Side-chain preferences of a nanobody at a helix and strand of a bacterial SH3 domain-containing protein

An arginine, flanked by valines on a short and otherwise hydrophobic strand, was the most distinctive residue of the site examined here. The site also took in a neighbouring helix and the loop between the two. It belonged to an SH3 domain-containing protein from Gammaproteobacteria, and the binder was a nanobody. All structures were computed, and every statement about binding rested on a prediction of interface quality rather than on a measurement.

Target sequence: MRGFFAAALFAAIAGCSTAPGLLEQAPELFNSSKSVQQVTVCLSQTWTQRNKVVRVLPTESGQRIVIDNPVNHGVIAIVELASAPAGTSARYWKGAGLTGWARDDLKACLD

Starting nanobody: EVQLVESGGGLVQPGGSLRLSCAASGRILIILFMAWYRQAPGKGRELVAGISRGGSTNYADSVKGRFTISRDNAKNTLYLQMNSLRPEDTAVYYCAAVVVYTPPDSPAELIFRNYWGQGTLVTVSS

Structure prediction before any mutation:
């Protein structure tokens, strides 16, 4: 459907990533022995201390965490955490720009 | 929206004391963490003291033993008692808070955001 094309173009021109666009990409996968709640608290505190806006939504199997840039409102990254028998499974989508710090923070909170 | 308002700054002699306050207002579900930062002229903003919702505290080495951070959860107010002040404590002092709130149109969503006050000037000089 190319009608979405015009709306997506305006968002892309503003330098913003959107959640639907990022979720279409293949995520990077991680596992942790920590609970979904332990990981969620760690990520929420860590990224808020970086002066980012953190949105946490419940999902059927856990939590979706979205990091927004507080200035341009673009999505920096998305993490979905789901309960697993041995703890938590995590799916990570990176947004545009230099976001290695977000991936490193995720790995630290999962450890 | 959430606002943080500092008060209690002023001019004081070395060895003196001041008490800073920071009142948080607005749509707030909880405040997870509150802190005082300071910025001296020509320098970066540095952490002075922080306090968690449960009362755990953290202090910069330069103020340990002289400053005491506290919070009143019922009033959403943060305090900094500054004793034995030195000229190097001269700075603009900023309140910061990690706030959790729910958007009115999405009450299952939690928003975590760090807010800053406008700052209050502390000058320590003879």
């Amino acid at each position: 459907m190319r009608g979405f094309f015009a709306a997506a173009l305006f968002a892309a021109i503003a330098g913003c990533s959107t959640a639907p666009g990022l979720l279409e990409q293949a995520p990077e996968l991680f596992n942790s022995s920590k609970s979904v709640q332990q990981v969620t608290v760690c990520l929420s505190q860590t990224w808020t201390q970086r002066n980012k806006v953190v949105r946490v939504l419940p999902t059927e199997s856990g939590q979706r965490i979205v990091i927004d840039n507080p200035v341009n409102h673009g999505v920096i990254a998305i993490v979905e955490l789901a309960s697993a028998p041995a703890g938590t499974s995590a799916r990570y989508w990176k947004g545009a720009g230099l976001t290695g710090w977000a991936r490193d923070d995720l790995k630290a909170c999962l450890d | 929206e959430v606002q943080l308002v500092e008060s209690g700054g002023g001019l004081v002699q070395p060895g003196g004391s001041l008490r800073l306050s920071c009142a948080a207002s607005g749509r707030i579900l909880i405040i997870l963490f509150m802190a005082w930062y300071r910025q001296a002229p020509g320098k970066g903003r540095e952490l002075v003291a922080g306090i968690s919702r449960g009362g755990s505290t953290n202090y910069a080495d330069s103020v340990k033993g002289r400053f005491t951070i506290s919070r009143d959860n019922a009033k959403n107010t943060l305090y900094l008692q500054m004793n034995s002040l030195r000229p190097e404590d001269t700075a603009v002092y900023y309140c910061a808070a990690v706030v959790v709130y729910t958007p009115p149109d999405s009450p299952a969503e939690l928003i975590f955001r760090n807010y800053w006050g406008q700052g209050t000037l502390v000058t320590v000089s003879s």

Residues were numbered sequentially along each chain, without an antibody numbering scheme. In the starting model, the nanobody's CDR3 loop ran alongside the target strand, with backbone hydrogen bonds from binder L110 to target V56 and from binder F112 to target V54. The target arginine, R55, lay against binder E109 and I111, while binder V98 reached T48 on the target helix. Each design was made from, and compared with, the best one so far, called the reference.

With A108M and E109Y together, predicted affinity fell. In the reference, A108 rested on target P58, and E109 lay across target R55 and L57, forming a salt bridge with the arginine. The variant could not be placed with confidence. Loss of the negative charge or the added bulk may have been responsible, but the two swaps could not be separated.

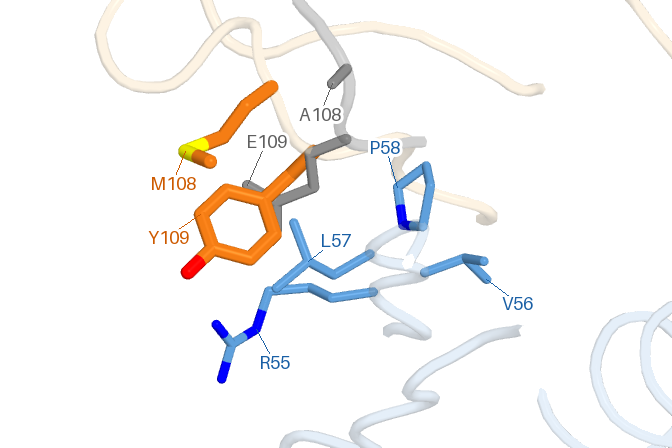
The A108M and E109Y swaps beside target R55, V56, L57 and P58, with old side chains in gray, new ones in orange and target residues in blue. Each close-up shows one of several predicted models, with close polar atoms joined by dashes; the discussion ignores those that don't recur across predictions.

The single swap R113Y was predicted to impair binding. R113 had leaned on target V53, presumably through the aliphatic part of its side chain. A rigid ring may have followed that surface less readily than a flexible chain, although there was no reliable model of the variant to confirm this.

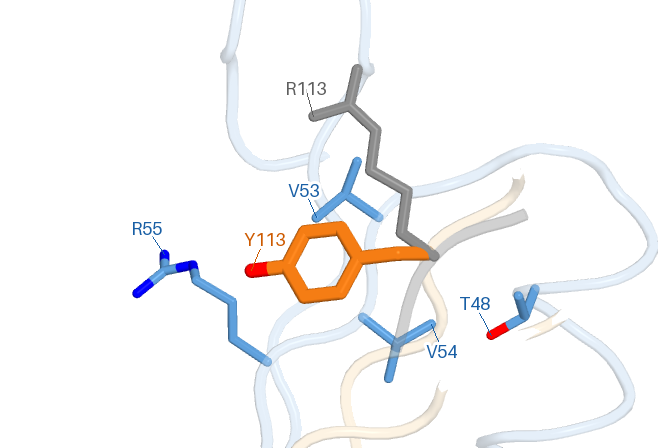
R113Y overlaid on the reference pose, near target T48, V53, V54 and R55.

Predicted affinity decreased with I111T. The isoleucine had packed against target R55, whose long stem offers a nonpolar surface despite its charged tip. Threonine keeps the branched shape but is smaller and carries a hydroxyl, so it plausibly covered that stem less well. Its own contacts remained uncertain.

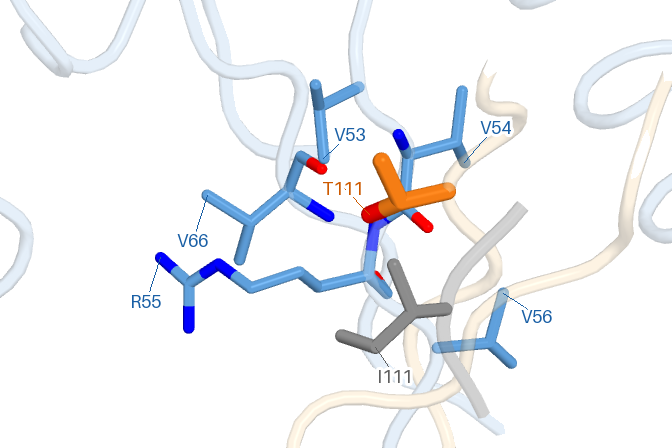
I111T laid onto the reference pose, along target V53 to V56.

The V98M swap raised predicted affinity greatly, and this design became the reference. Where valine had touched only target T48, methionine lay along Q45, T48 and Q49. Its long, unbranched side chain appeared well suited to spanning a turn of the helix and covering the carbon atoms of these polar residues. Elsewhere, binder N114 gained a hydrogen bond to the backbone of target T48, and binder E109 lost its salt bridge to target R55. That ion pair was therefore not required for a favorable prediction.

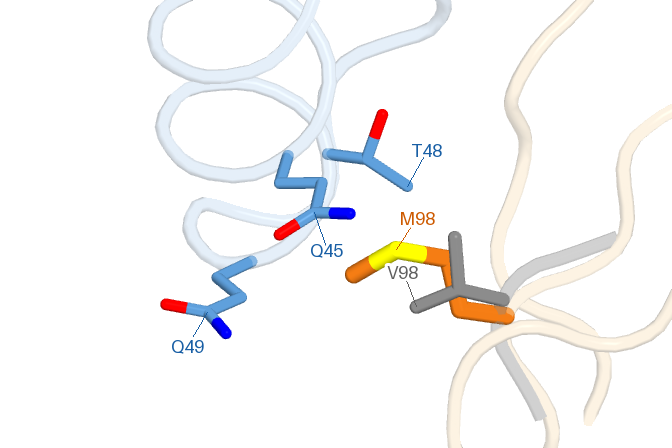
V98M against target Q45, T48 and Q49.

Combining L110F with F112S lowered predicted affinity. Both positions kept their backbone hydrogen bonds to the target strand. The ring of F112, however, had covered target S44, T48 and V56 in the reference, and serine replaced that packing with a hydrogen bond to T48. The lost packing was the likelier cause, though an effect of L110F could not be excluded.

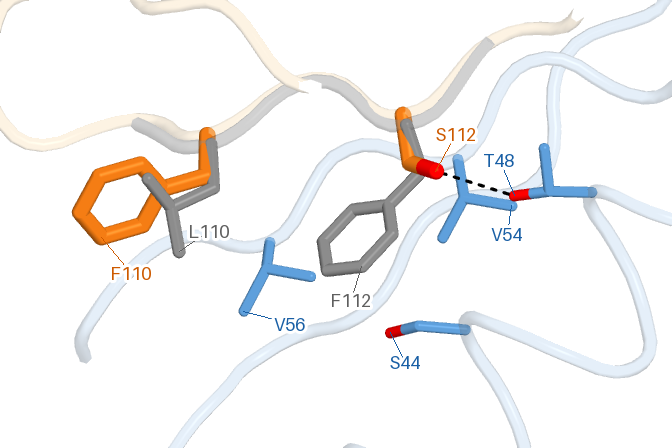
L110F and F112S with target S44, T48, V54 and V56.

A design carrying M98L and E109R was predicted to impair binding severely. No dependable pose emerged to show what became of the M98 contacts on the target helix or the E109 contacts on the strand. Leucine has less reach than methionine, and an arginine at 109 would bring a positive charge close to target R55, so either swap could have contributed.

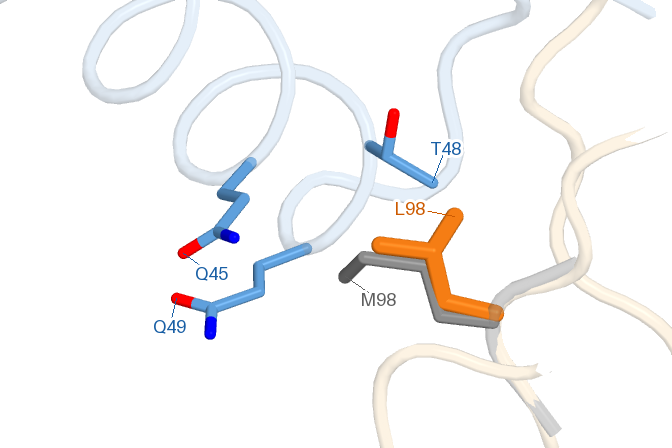
M98L superimposed on the reference pose, beside target Q45, T48 and Q49.

F112Y left predicted affinity essentially unchanged, and the reference kept its phenylalanine. Tyrosine covered the same target residues, S44, T48 and V56, and preserved the backbone hydrogen bond to V54. The shared ring seemed to do the work, with the hydroxyl accommodated at no evident gain or cost.

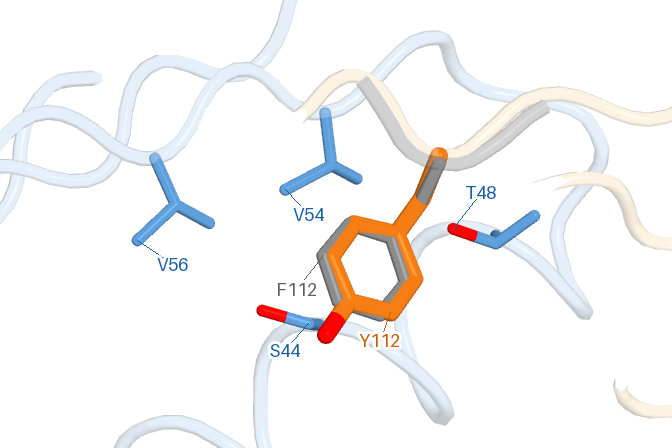
F112Y among target S44, T48, V54 and V56.

When E109I and L110V were introduced together, predicted affinity fell steeply. E109 had rested on target R55 and L57, and L110 had bonded through its backbone to target V56, but the variant's position on the target was unresolved. Both new residues are β-branched and generally favor strands, yet that tendency was evidently not enough. The contacts did not explain the size of the loss.

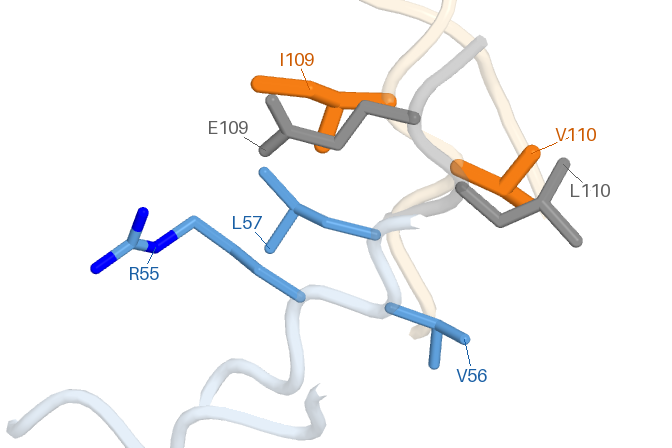
E109I and L110V placed on the reference pose, next to target R55, V56 and L57.

The pair F33N and I111V was predicted to improve binding, and both swaps were carried forward. In CDR1, F33 had made no consistent contact with the target, whereas asparagine just reached target Q49. In CDR3, the packing of I111 on target R55 gave way to glancing contacts between valine and target V53, V54 and R55. Such light contacts did not account for the gain, and neither swap could be credited alone.

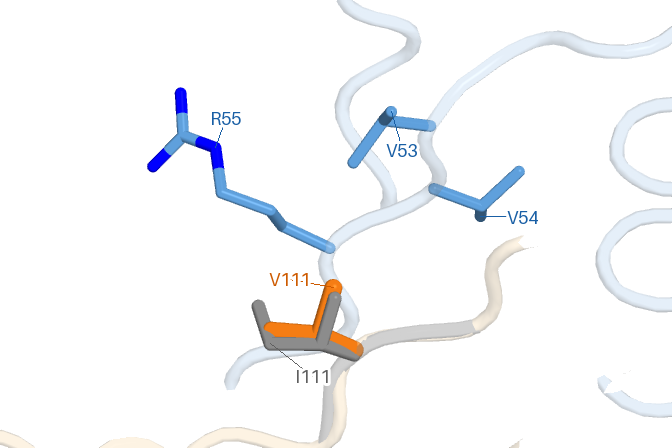
I111V alongside target V53, V54 and R55.

With M98Y, predicted affinity decreased sharply. Tyrosine stayed on target T48 but gave up Q45 and Q49. The disturbance also spread, as binder F112 lost its packing on T48 and binder N114 lost a hydrogen bond to target N51. Binder E109 regained its salt bridge to target R55 and V111 settled against the same arginine, without making up the difference. A broad, rigid ring apparently could not lie along the helix as methionine had.

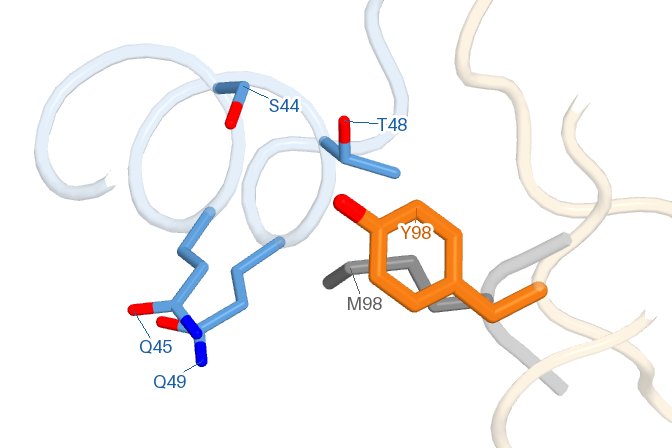
M98Y facing target S44, Q45, T48 and Q49.

Swapping in M98F and R113V together caused a large fall in predicted affinity. The methionine had spanned the target helix and the arginine had covered target V53, but no trustworthy arrangement was found for their replacements. The result agreed with the poor showing of tyrosine at 98, although shortening the side chain at 113 may also have mattered.

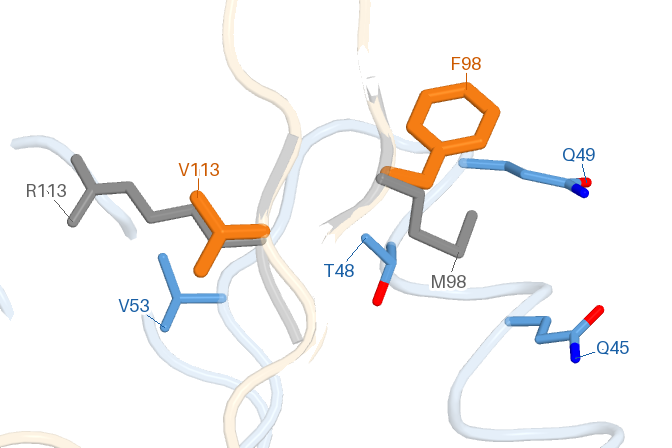
M98F and R113V overlaid on the reference pose, with target Q45, T48, Q49 and V53.

For M98L with V111I, predicted affinity decreased markedly. The new contacts could not be assigned reliably. V111 had only grazed the target strand, and isoleucine had already been accommodated at that position in earlier references. Suspicion therefore fell mainly on the branched leucine, which may have failed to stretch across target Q45, T48 and Q49, though this design did not isolate it.

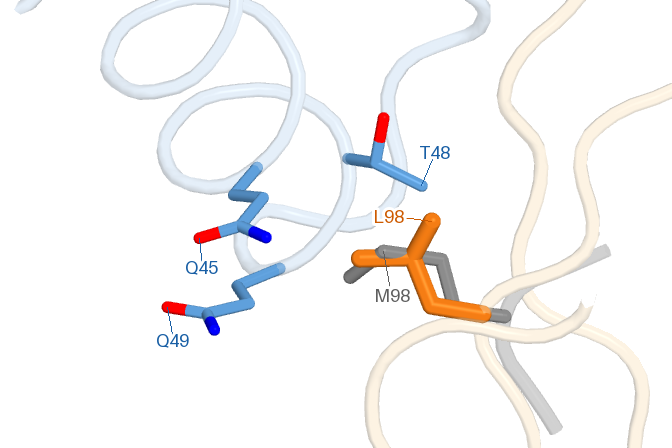
M98L near target Q45, T48 and Q49.

The combination of V111L and F112K was predicted to impair binding greatly. It altered both the light contact of V111 with the target strand and the packing of F112 on target S44, T48 and V56, and it yielded no convincing pose. Lysine would put a charge where a flat, nonpolar ring had been, a plausible penalty that could not be separated from the effect of the larger residue at 111.

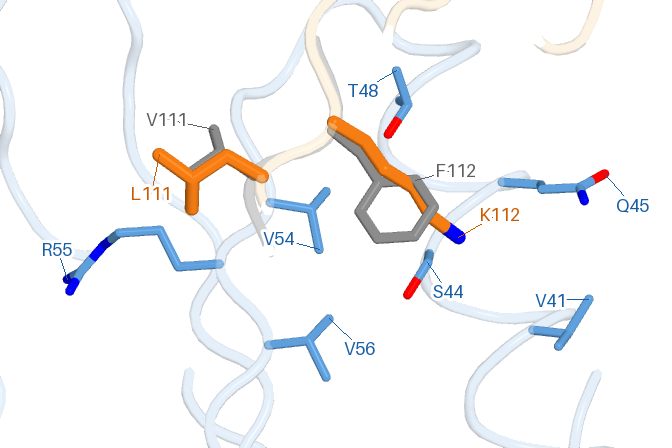
V111L and F112K laid onto the reference pose, with target residues including S44, T48, V54, R55 and V56.

E109K paired with V111A brought a steep decrease in predicted affinity. Both original residues had bordered target R55, with E109 also touching L57, and the variant's binding mode was left undefined. Lysine may have been repelled by the arginine, as suggested for E109R, while alanine would offer less nonpolar surface to the strand.

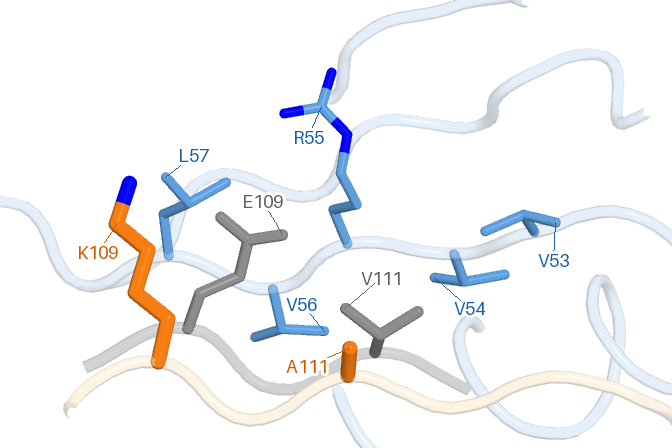
E109K and V111A on the reference pose, along target V53 to L57.

On its own, F112E made predicted affinity fall heavily. The glutamate variant had no well-defined pose, so the explanation rested on the contacts of the phenylalanine it replaced. A carboxylate among target S44, T48 and V56 would probably shed water without finding a countercharge, and it could not supply the ring's broad packing surface.

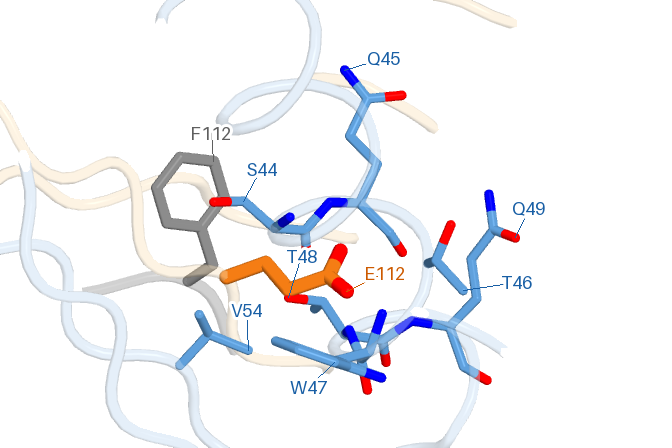
F112E superimposed on the reference pose, beside target S44 to Q49 and V54.

The M98N swap was predicted to impair binding. Asparagine only brushed target T48 and no longer covered Q45 or Q49. Binder F112 and N114 also lost their packing on T48, while binder V111 gained packing on target R55. As with tyrosine at this position, contact moved from the helix toward the strand, which suggested that methionine helped to seat the surrounding binder residues as well as making contacts of its own.

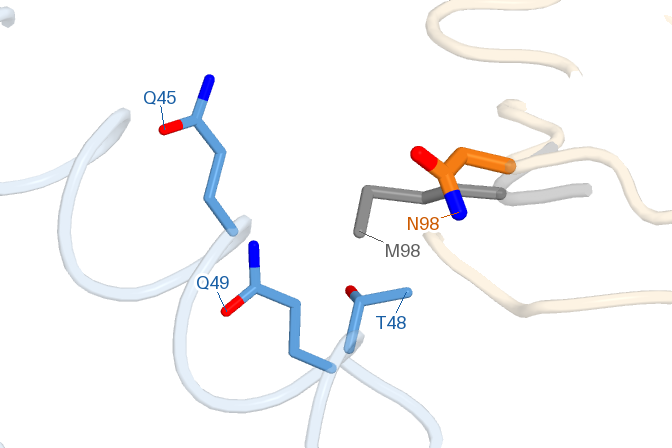
M98N opposite target Q45, T48 and Q49.

With A108L and N114L, predicted affinity increased, and the design became the new reference. L108 rested on target P58 as alanine had, possibly covering more of the proline ring. N114 had packed on target T48 and formed hydrogen bonds to its backbone and to target N51, whereas L114 only skimmed T48, Q49 and N51. Those hydrogen bonds were thus dispensable in this combination, but the contacts did not reveal which leucine brought the gain.

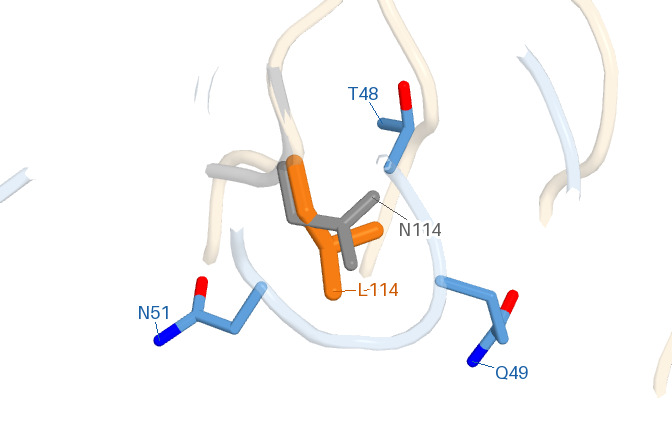
N114L beside target T48, Q49 and N51.

Made alone in this reference, F112S lowered predicted affinity sharply. Serine kept the backbone hydrogen bond to target V54 and again bonded to T48, but the packing on S44, T48 and V56 disappeared and the nanobody shifted on the target. With no accompanying swap, the result indicated that a small polar side chain was a poor substitute for the ring even when it found a partner.

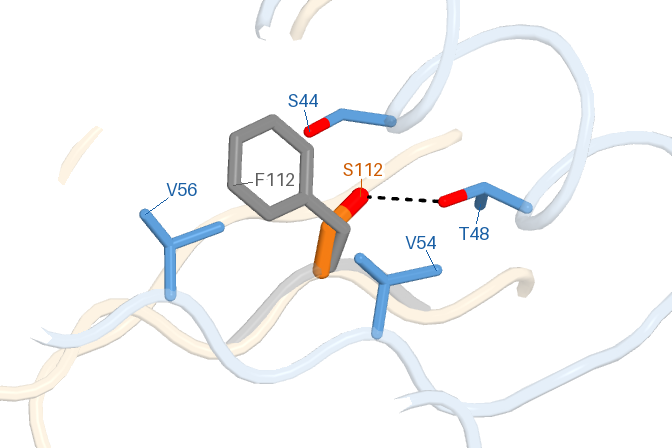
F112S with target S44, T48, V54 and V56.

Together, F112A and L114K were predicted to impair binding strongly. Alanine retained only the backbone hydrogen bond to target V54, and lysine exchanged the faint contacts of L114 for a hydrogen bond to the backbone of target Q49. The lysine's own effect was not isolated, but the outcome matched every other design that lacked an aromatic ring at 112.

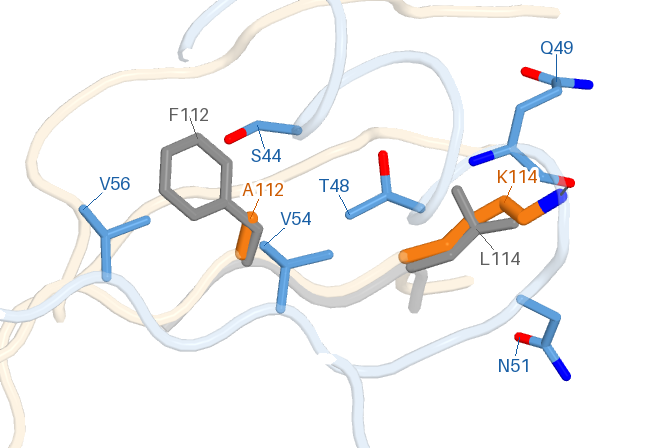
F112A and L114K among target S44, T48, Q49, N51, V54 and V56.

The best design overall was the one carrying F33N, V98M, A108L, I111V and N114L. Its predicted affinity was far higher than that of the starting nanobody, and its interface was modelled with moderate confidence.

Final nanobody: EVQLVESGGGLVQPGGSLRLSCAASGRILIILNMAWYRQAPGKGRELVAGISRGGSTNYADSVKGRFTISRDNAKNTLYLQMNSLRPEDTAVYYCAAMVVYTPPDSPLELVFRLYWGQGTLVTVSS

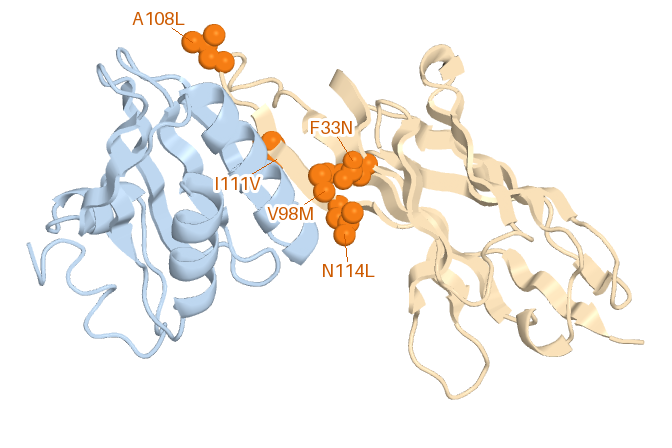
The whole final complex, with the target in pale blue, the binder in pale orange and side chains that differ from the start as orange spheres.

Taken together, the predictions favored a CDR3 that paired with the target strand through the backbones of binder residues 110 and 112 while holding the helix with nonpolar side chains. Binder positions 98 and 112, which met at target T48, showed the clearest preferences. At 98, the long, flexible methionine was favored for its reach across target Q45, T48 and Q49. Valine, asparagine and tyrosine fared worse, as did the paired swaps containing leucine or phenylalanine. At 112, the predictions favored an aromatic ring, either phenylalanine or tyrosine, bridging target S44, T48 and V56, and they disfavored small or charged replacements.

Along the strand, the favored binder residues were glutamate at 109 against target R55 and L57, a branched nonpolar residue rather than threonine at 111, and arginine at 113 against target V53. Designs with a positive charge at 109 fared poorly, although that position was only changed in pairs. Support for leucine at 108 and 114, and for asparagine at 33 with valine at 111, likewise came from paired swaps. Above all, the predictions argued against giving up packing around target T48, since neither a new hydrogen bond nor a restored salt bridge made up for its loss.